Nanobody edits against ribosomal protein S30

The nanobody covers a patch of 30S ribosomal protein S30 from Colwellia sp. MT41 where helices, strands and loops meet. Nonpolar side chains cluster in this patch, and the loops beside them expose backbone groups for hydrogen bonding. All structures and outcomes here are computed, and none has been checked by experiment.

Target sequence: MKIKISGHHVEITEGIKQSIENKFAKISKHYPSIMTLNSTITVEPHIQKLEVTTLYEGEKVTVNASDKQLYVAIAKVAKKLQVALARRKGVLSAKFNNKFVVQQTDLSQLS

Starting nanobody: EVQLVESGGGLVQAGGSLRLSCVASGISVSSFAFAWYRQPPGNERDWVATITSLILFYADSVKGRFTVSRDNAKNTLYLQMNSLEPEDTATYYCWDMFRNIWGQGTLVTVSS

Structure prediction before any mutation:
Amino acid sequence: MKIKISGHHVEITEGIKQSIENKFAKISKHYPSIMTLNSTITVEPHIQKLEVTTLYEGEKVTVNASDKQLYVAIAKVAKKLQVALARRKGVLSAKFNNKFVVQQTDLSQLS
Amino acid sequence: EVQLVESGGGLVQAGGSLRLSCVASGISVSSFAFAWYRQPPGNERDWVATITSLILFYADSVKGRFTVSRDNAKNTLYLQMNSLEPEDTATYYCWDMFRNIWGQGTLVTVSS
């Protein structure tokens, strides 16, 4: 998974890049079909905003978070993305399990 | 062991000038964004200015009078305060916006 990071009102340093990559490492492992995360950091006078957009199984997923400190905003966005991806995965799994339950019922009848 | 240490505060008459310094250790002043806040006696901390690698932001109450800058070689942030008013009396803090690190503050008193 490639993480593209851009900044509005700030240049992206290696330290910022490392922090984002570290926080999203777990998502990369659990969602290997995701090819790219697009991250945008916006600095405003009192608040740091982070927006992450990706494509997961044909659907565009966008999450936002903000905080007085960037480190917390990164953690919030990572959690929101995990929740959004898990919700989408649950919808897909429910459709698959519905078809699989029909087939599994047939298998249970054979056993 | 990330530290921010402010200095340069003191007593000054209205209309005067002071330059505050914030020396960083364990973190670079260019790492992300830093801010100056002030806490007037008996009041909450108020935002003063923010500096990033690309842009500066100022509170309306200090625009045109205060200037934020940094010296990467000395790892130091500066707040140049001109045309000081009694309402500028406060303890001034620098703040690391990446990890929420605050300095101990430096007191500025502006007499009329």

Residues are numbered sequentially along each chain, not by an antibody scheme. Every edit is made to the binder, and each design is built on and compared with the best so far, called the reference.

1. What does S53->D + F98->H + N100->D do? In the binder, S53 of CDR2 hydrogen-bonds to the backbone of target E11. In CDR3, F98 rests on target S19, L70 and Y71, and N100 meets target Q69. Prediction: The modelled interface deteriorates sharply, and the binder has no reliable placement. Losing the nonpolar phenyl ring or putting an acid beside target E11 could be responsible, but the edits cannot be separated.

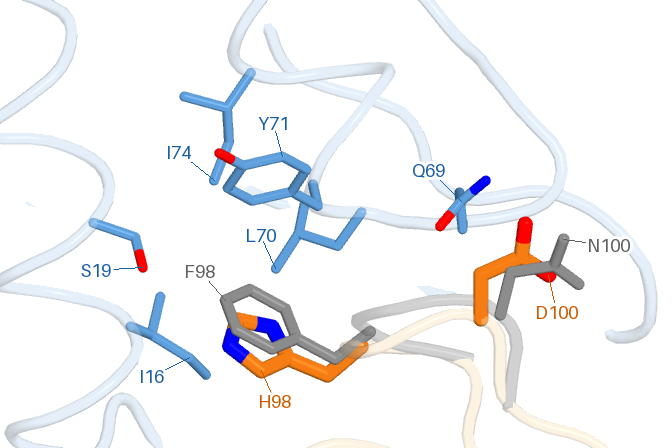
F98->H + N100->D laid onto the reference pose near target S19, Q69, L70 and Y71, with old side chains gray, new ones orange and target residues blue. In every panel, a dashed line is a polar contact in that particular model; some don't hold up in repeat predictions, and the text doesn't count them.

2. How does T50->N + L54->Y fare? Both edits lie in CDR2, where T50 hydrogen-bonds to the backbone of target P45 and L54 lies along target H9, V10 and E11. Prediction: This design comes out far behind, with a pose too uncertain to read. Both side chains grow and may fit poorly against the target's loops.

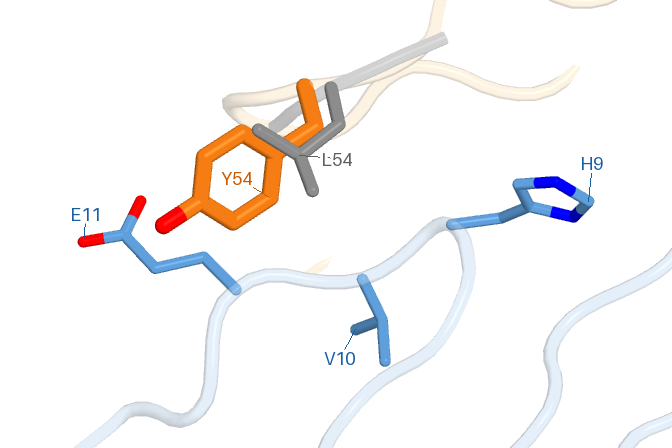
L54->Y beside target H9, V10 and E11.

3. What follows from F32->M + M97->Y? F32 in CDR1 nestles among target V10, I16, I41, V43, Q48 and L70, while M97 in CDR3 pairs its backbone with that of target L70. Prediction: The pair is expected to be very harmful, and no dependable pose emerges. Flexible methionine may fill the nonpolar cluster less well than a rigid ring, or tyrosine may crowd CDR3.

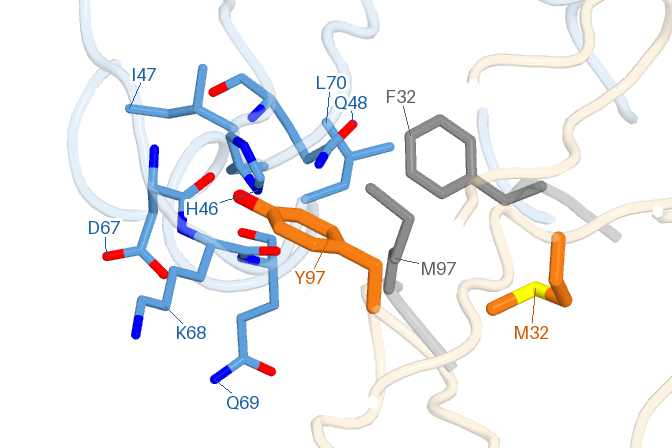
F32->M + M97->Y laid onto the reference pose near target H46, Q48, K68 and L70.

4. What happens with S31->T + S53->N + M97->N? The backbone of S31 in CDR1 bonds to target T13, and binder S53 and M97 bond to the target backbone at E11 and L70, respectively. Prediction: The design comes out behind. Its placement is uncertain, so contacts cannot explain the loss.

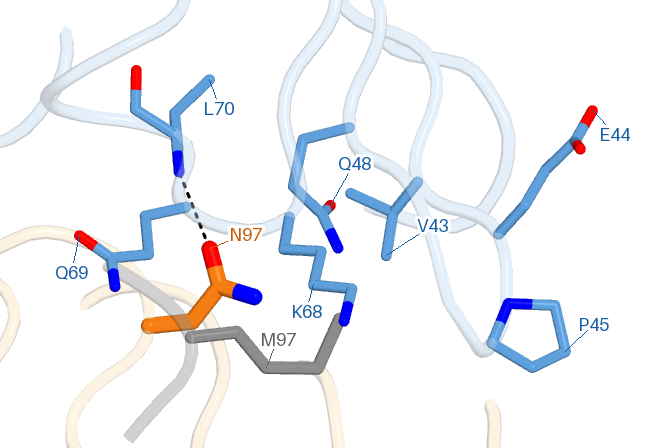
M97->N near target P45, Q48, K68 and L70.

5. What is the effect of F57->W? This CDR2 phenylalanine lies over target H9, V43, E44 and P45. Prediction: The modelled interface improves, and this design becomes the reference. Tryptophan touches the same residues, although binder W47 in the framework loses its hydrogen bond to the backbone of target P45. The broader ring probably covers the histidine and proline more fully, and both are good partners for an aromatic face.

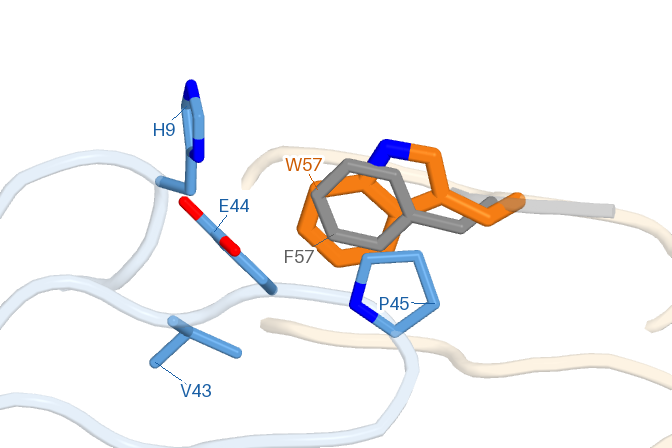
F57->W with target H9, V43, E44 and P45.

6. Where does S30->E + I55->Q + M97->H lead? S30 in CDR1 only grazes target T13, I55 in CDR2 leans on target H9, and binder M97 has its backbone bond to target L70. Prediction: The design falls far behind the reference. The new E30 and Q55 keep the old contacts, while H97 adds packing against target H46 and Q48 and hydrogen bonds to Q48 and the K68 backbone. These gains do not explain the result, though burying polar groups may cost more than their bonds repay.

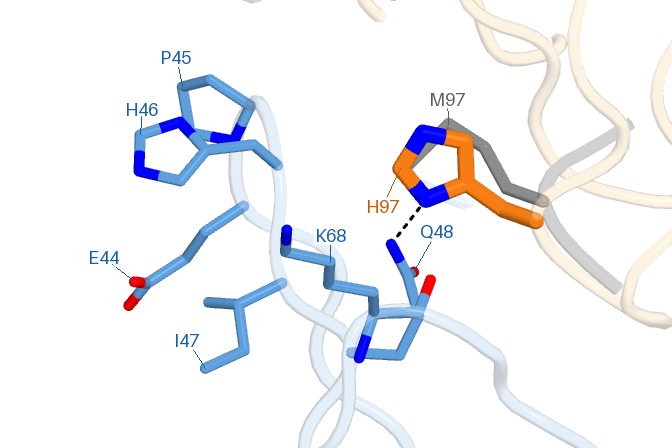
M97->H near target H46, Q48 and K68.

7. What comes of S30->D + L54->E + N100->D? Binder S30 brushes target T13, L54 covers the target loop from H9 to E11, and N100 rests against target Q69. Prediction: These edits are predicted to be very harmful, and the binder cannot be placed with confidence. All add negative charge, and repulsion between binder E54 and target E11 is one plausible cause.

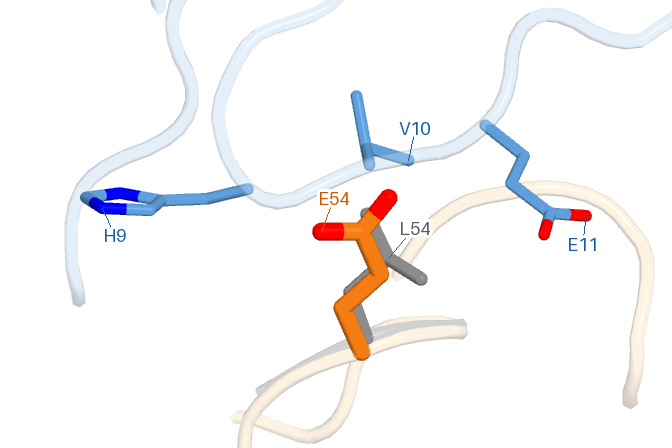
L54->E beside target H9, V10 and E11.

8. How does T50->F compare? The binder's threonine touches target P45 and hydrogen-bonds to its backbone. Prediction: The modelled interface deteriorates greatly, leaving no trustworthy pose. Phenylalanine cannot make that bond, and its ring may lack room among the binder side chains that surround it in this reference.

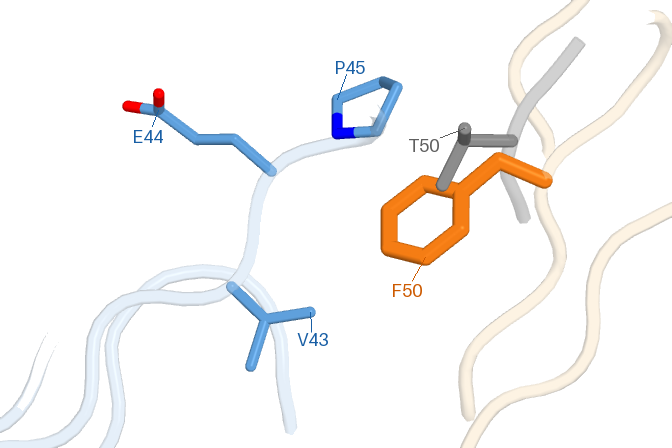
T50->F beside target V43, E44 and P45.

9. What does S30->T + L54->F change? Binder S30 is only just in reach of target T13, and L54 sits against target H9, V10 and E11. Prediction: This pair comes out behind. Both new residues keep the old partners, but neighboring binder S53 stops packing against target E11. The stiff ring may nudge the CDR2 tip out of position, though its effect is not isolated.

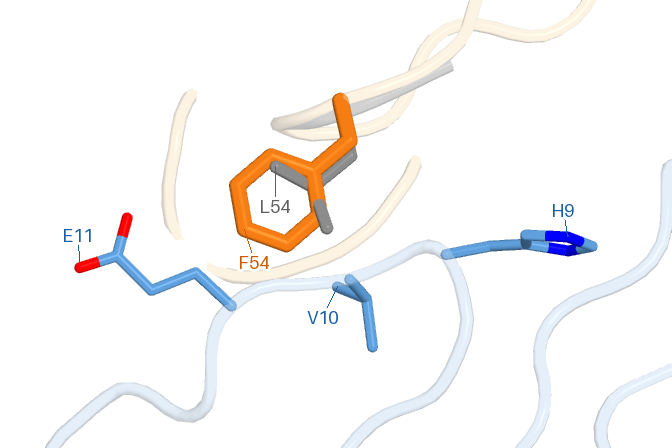
L54->F with target H9, V10 and E11.

10. What results from F32->L + T50->V + T52->I? Binder F32 occupies the target's nonpolar cluster. In CDR2, T50 and T52 bond to the target backbone at P45 and H9, and T52 also touches target V10 and V43. Prediction: The design lands far behind, with no settled pose. Both threonine hydroxyls and an aromatic ring disappear together, so lost hydrogen bonds and poorer packing are both possible causes.

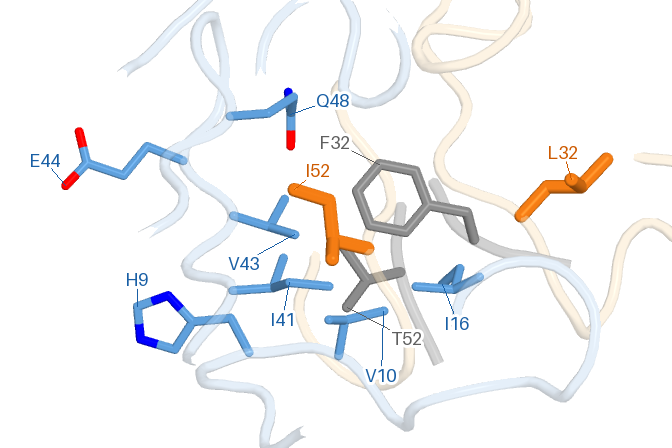
F32->L + T52->I laid onto the reference pose near target H9, V10, I16 and V43.

11. How does S53->N + I55->K + F98->W turn out? Binder S53 bonds to the backbone of target E11, I55 touches target H9, and F98 lies on target S19, L70 and Y71. Prediction: The modelled interface deteriorates. N53 and K55 preserve the old contacts, while W98 keeps a backbone bond to target Y71 but no longer packs against it. Binder W95 and N100 gain contacts with target Q69. The larger ring may suit this helical surface less well, but any of the edits could contribute.

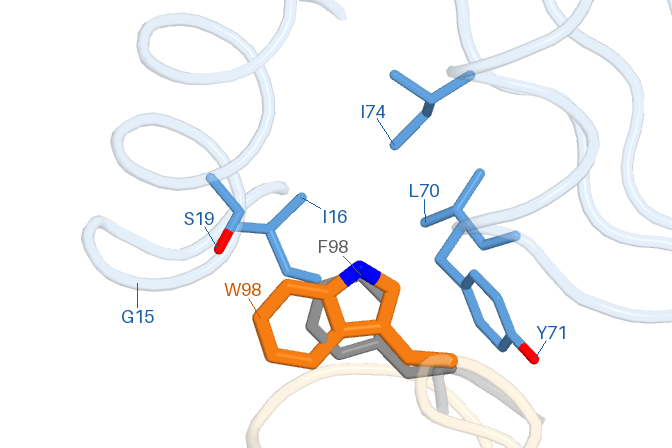
F98->W near target I16, S19, L70 and Y71.

12. What does S31->N + T52->S + I55->K do? Binder S31 bonds through its backbone to target T13, T52 bonds to the backbone of target H9 and touches V10 and V43, and binder I55 rests on that same histidine. Prediction: This design comes out far ahead, and all three edits join W57 in the reference. N31 adds a side-chain hydrogen bond to target T13. S52 keeps its bond to target H9 but lets go of V43, and K55 still touches the histidine. Binder T50 loses its bond to target P45. The added bond and a smaller hydroxyl residue at 52 may let the loops seat better, although no single edit can take the credit.

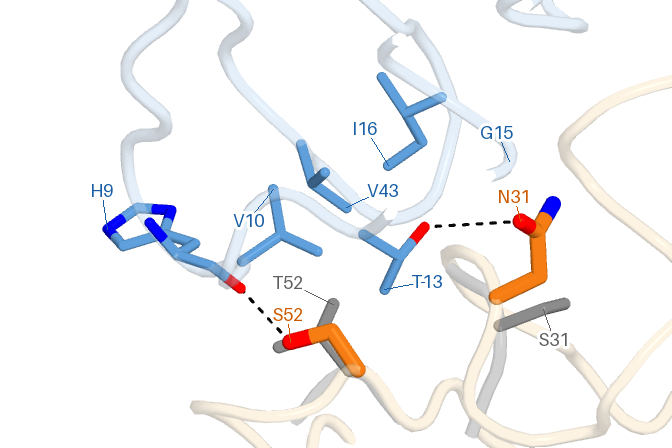
S31->N + T52->S with target H9, V10, T13 and V43.

13. What is the effect of K55->N? The binder's lysine lies against target H9. Prediction: The edit is predicted to be harmful. Asparagine still touches the histidine and binder T50 regains its bond to target P45, so the contacts offer no clear explanation. Lysine's long chain, or its positive charge near a surface bearing glutamates, may be what is missed.

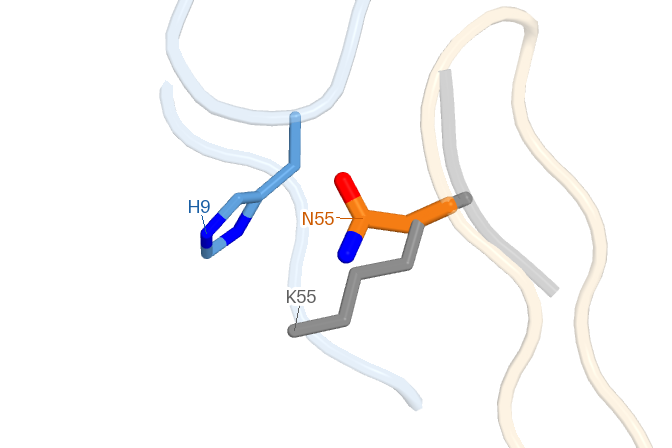
K55->N beside target H9.

14. How does M97->A fare? The binder's methionine engages the target through a backbone-to-backbone bond with L70. Prediction: The edit is predicted to be harmless, leaving the design about level with the reference, and it is not carried forward. Alanine keeps the bond and touches target Q48, while binder T50 bonds to target P45 again and N100 reaches target K68. The long methionine side chain appears dispensable, as fits a contact made by the backbone.

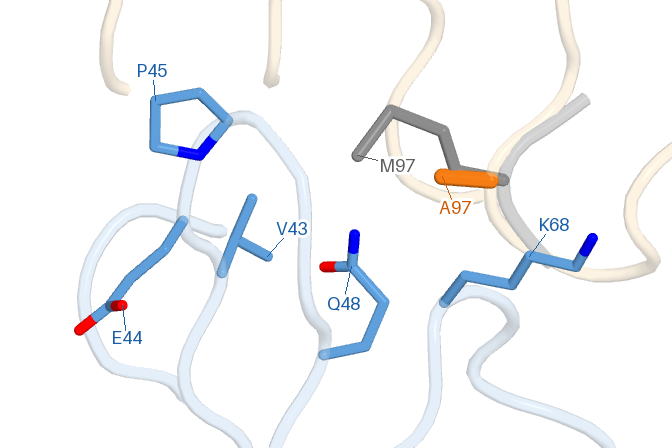
M97->A near target P45, Q48 and K68.

15. What follows from F32->A + R99->S? Binder F32 sits among target V10, I16, V43, Q48 and L70, and R99 in CDR3 leans on target Y71. Prediction: The modelled interface deteriorates severely. A32 makes no lasting contact, and S99 only skims target Q69 and Y71. Binder N31 loses its bonds to target T13 and S52 its packing against target V10, although F98 gains contact with target I16 and Y71. The spreading losses suggest that the F32 ring anchors CDR1, but removing the arginine may also matter.

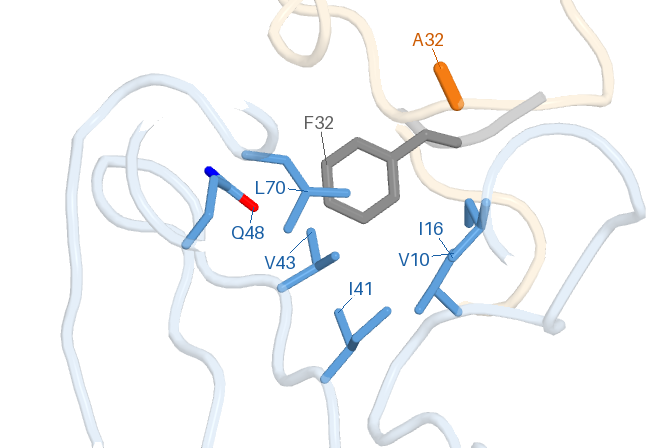
F32->A among target V10, I16, I41, V43, Q48 and L70.

16. What happens with T50->F + M97->A? In this reference, binder T50 touches target P45 without a hydrogen bond, and M97 pairs with the backbone of target L70. Prediction: The design comes out ahead, and both edits enter the reference. F50 spreads over target V43, E44 and P45, and A97 retains the backbone bond. Since alanine alone changes little in design 14, the gain probably comes from the ring in these surroundings. The same ring fares very poorly in design 8, so context matters: the smaller S52 and A97 may make room for it, and there is now no threonine bond to give up.

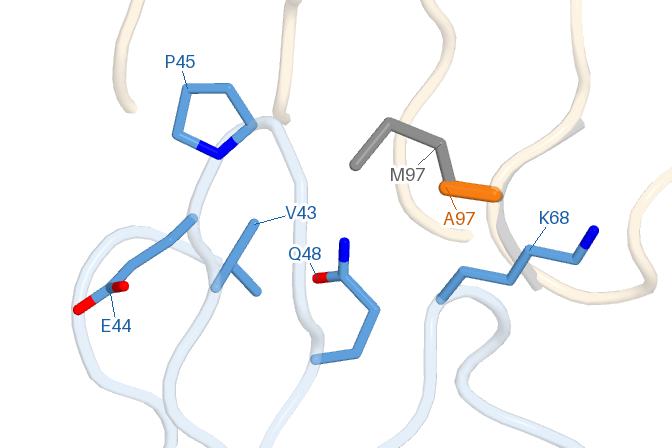
M97->A with target V43, E44, P45, Q48 and K68.

17. What does F98->V change? The binder's phenylalanine rests on target S19 and L70, and its backbone bonds to those of target L70 and Y71. Prediction: The edit is expected to be very harmful. Valine touches target I16, L70 and Y71, but the S19 contact and the backbone bond to L70 are gone, while binder F32 picks up target I41. A short, branched side chain probably cannot span this surface without shifting CDR3, so being nonpolar seems not to be enough.

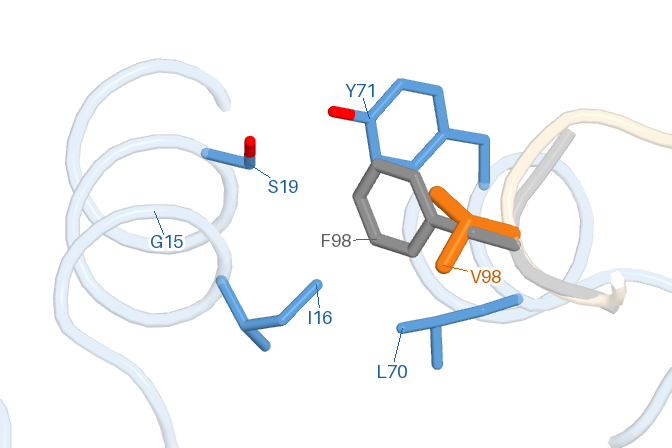
F98->V near target I16, S19, L70 and Y71.

18. Where does W57->S lead? The binder's tryptophan now covers target H9 and P45. Prediction: The design comes out behind. Serine scarcely reaches the proline and loses the histidine. A salt bridge appears between binder K55 and target E44, but it apparently cannot replace the ring's broad packing, in keeping with design 5.

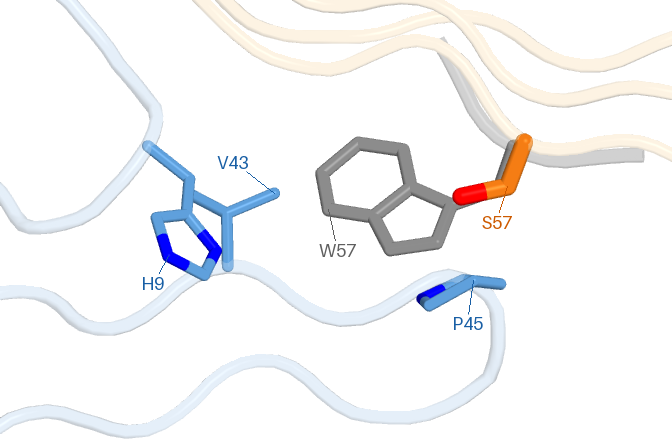
W57->S with target H9, V43 and P45.

19. How does F50->Y + L54->P turn out? Binder F50 lies across target V43, E44 and P45, and L54 runs along target H9, V10 and E11. Prediction: The modelled interface deteriorates steeply. Y50 keeps the packing and adds a hydrogen bond to target Q48, and binder Y37 bonds to target H46. P54, however, makes only glancing contact with target H9 and V10, and binder S53 moves its bond from the backbone of target E11 to the side chain. Proline probably distorts the CDR2 tip, though a cost from the tyrosine cannot be excluded.

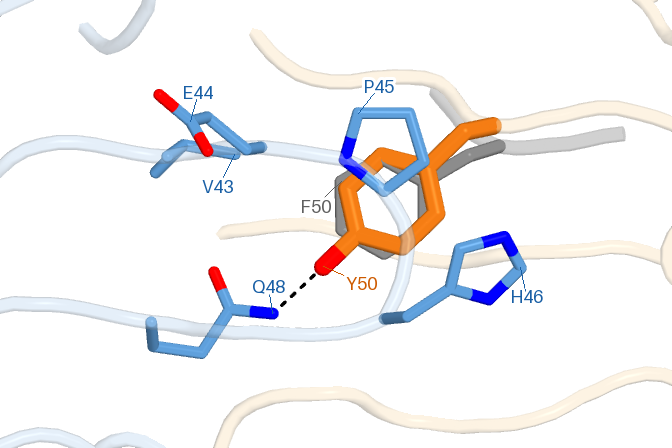
F50->Y near target V43, E44, P45, H46 and Q48.

The best design overall is design 16, which carries S31->N + T50->F + T52->S + I55->K + F57->W + M97->A. It comes out far ahead of the starting nanobody in the prediction, and its interface is modelled with confidence.

Final sequence: EVQLVESGGGLVQAGGSLRLSCVASGISVSNFAFAWYRQPPGNERDWVAFISSLKLWYADSVKGRFTVSRDNAKNTLYLQMNSLEPEDTATYYCWDAFRNIWGQGTLVTVSS

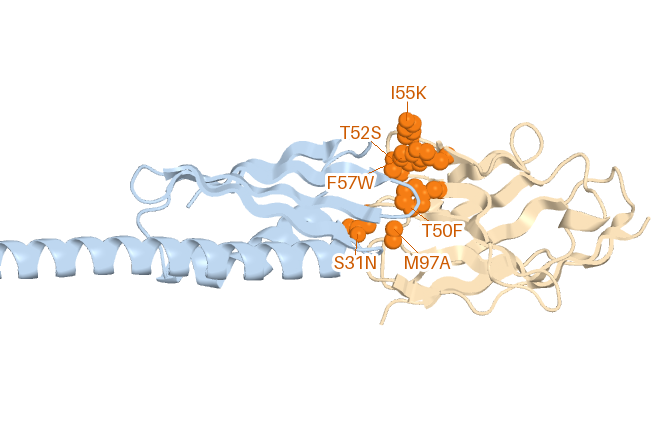
The whole final complex, with the target pale blue, the binder pale orange and the side chains that differ from the start as orange spheres.

What does this target want from a binder? The predictions favor aromatic side chains on its nonpolar surfaces: binder F32 in the cluster around target V10, I16, V43 and L70, F98 against target S19 and L70, and W57 over target H9 and P45. Single edits support the choices at 57 and 98, whereas the case for F32 rests on its contacts and on combined edits. A further ring at binder position 50, over target V43 to P45, is favored in the design with small residues at 52 and 97.

Around these rings, the predictions favor compact polar residues that bond to the target's loops: binder N31 to target T13, and binder S52 and S53 to the target backbone at H9 and E11. On the binder, leucine remains the choice at 54, lysine does better than asparagine at 55, and alanine suffices at 97, where the backbone makes the bond.

The predictions disfavor shrinking the aromatic anchors. Designs that add acidic residues, remove the hydroxyl at binder position 52 or put proline at 54 also fall far behind, although each carries other edits too. Extra hydrogen bonds do not by themselves ensure a better modelled interface, and a side chain is best judged together with its neighbors.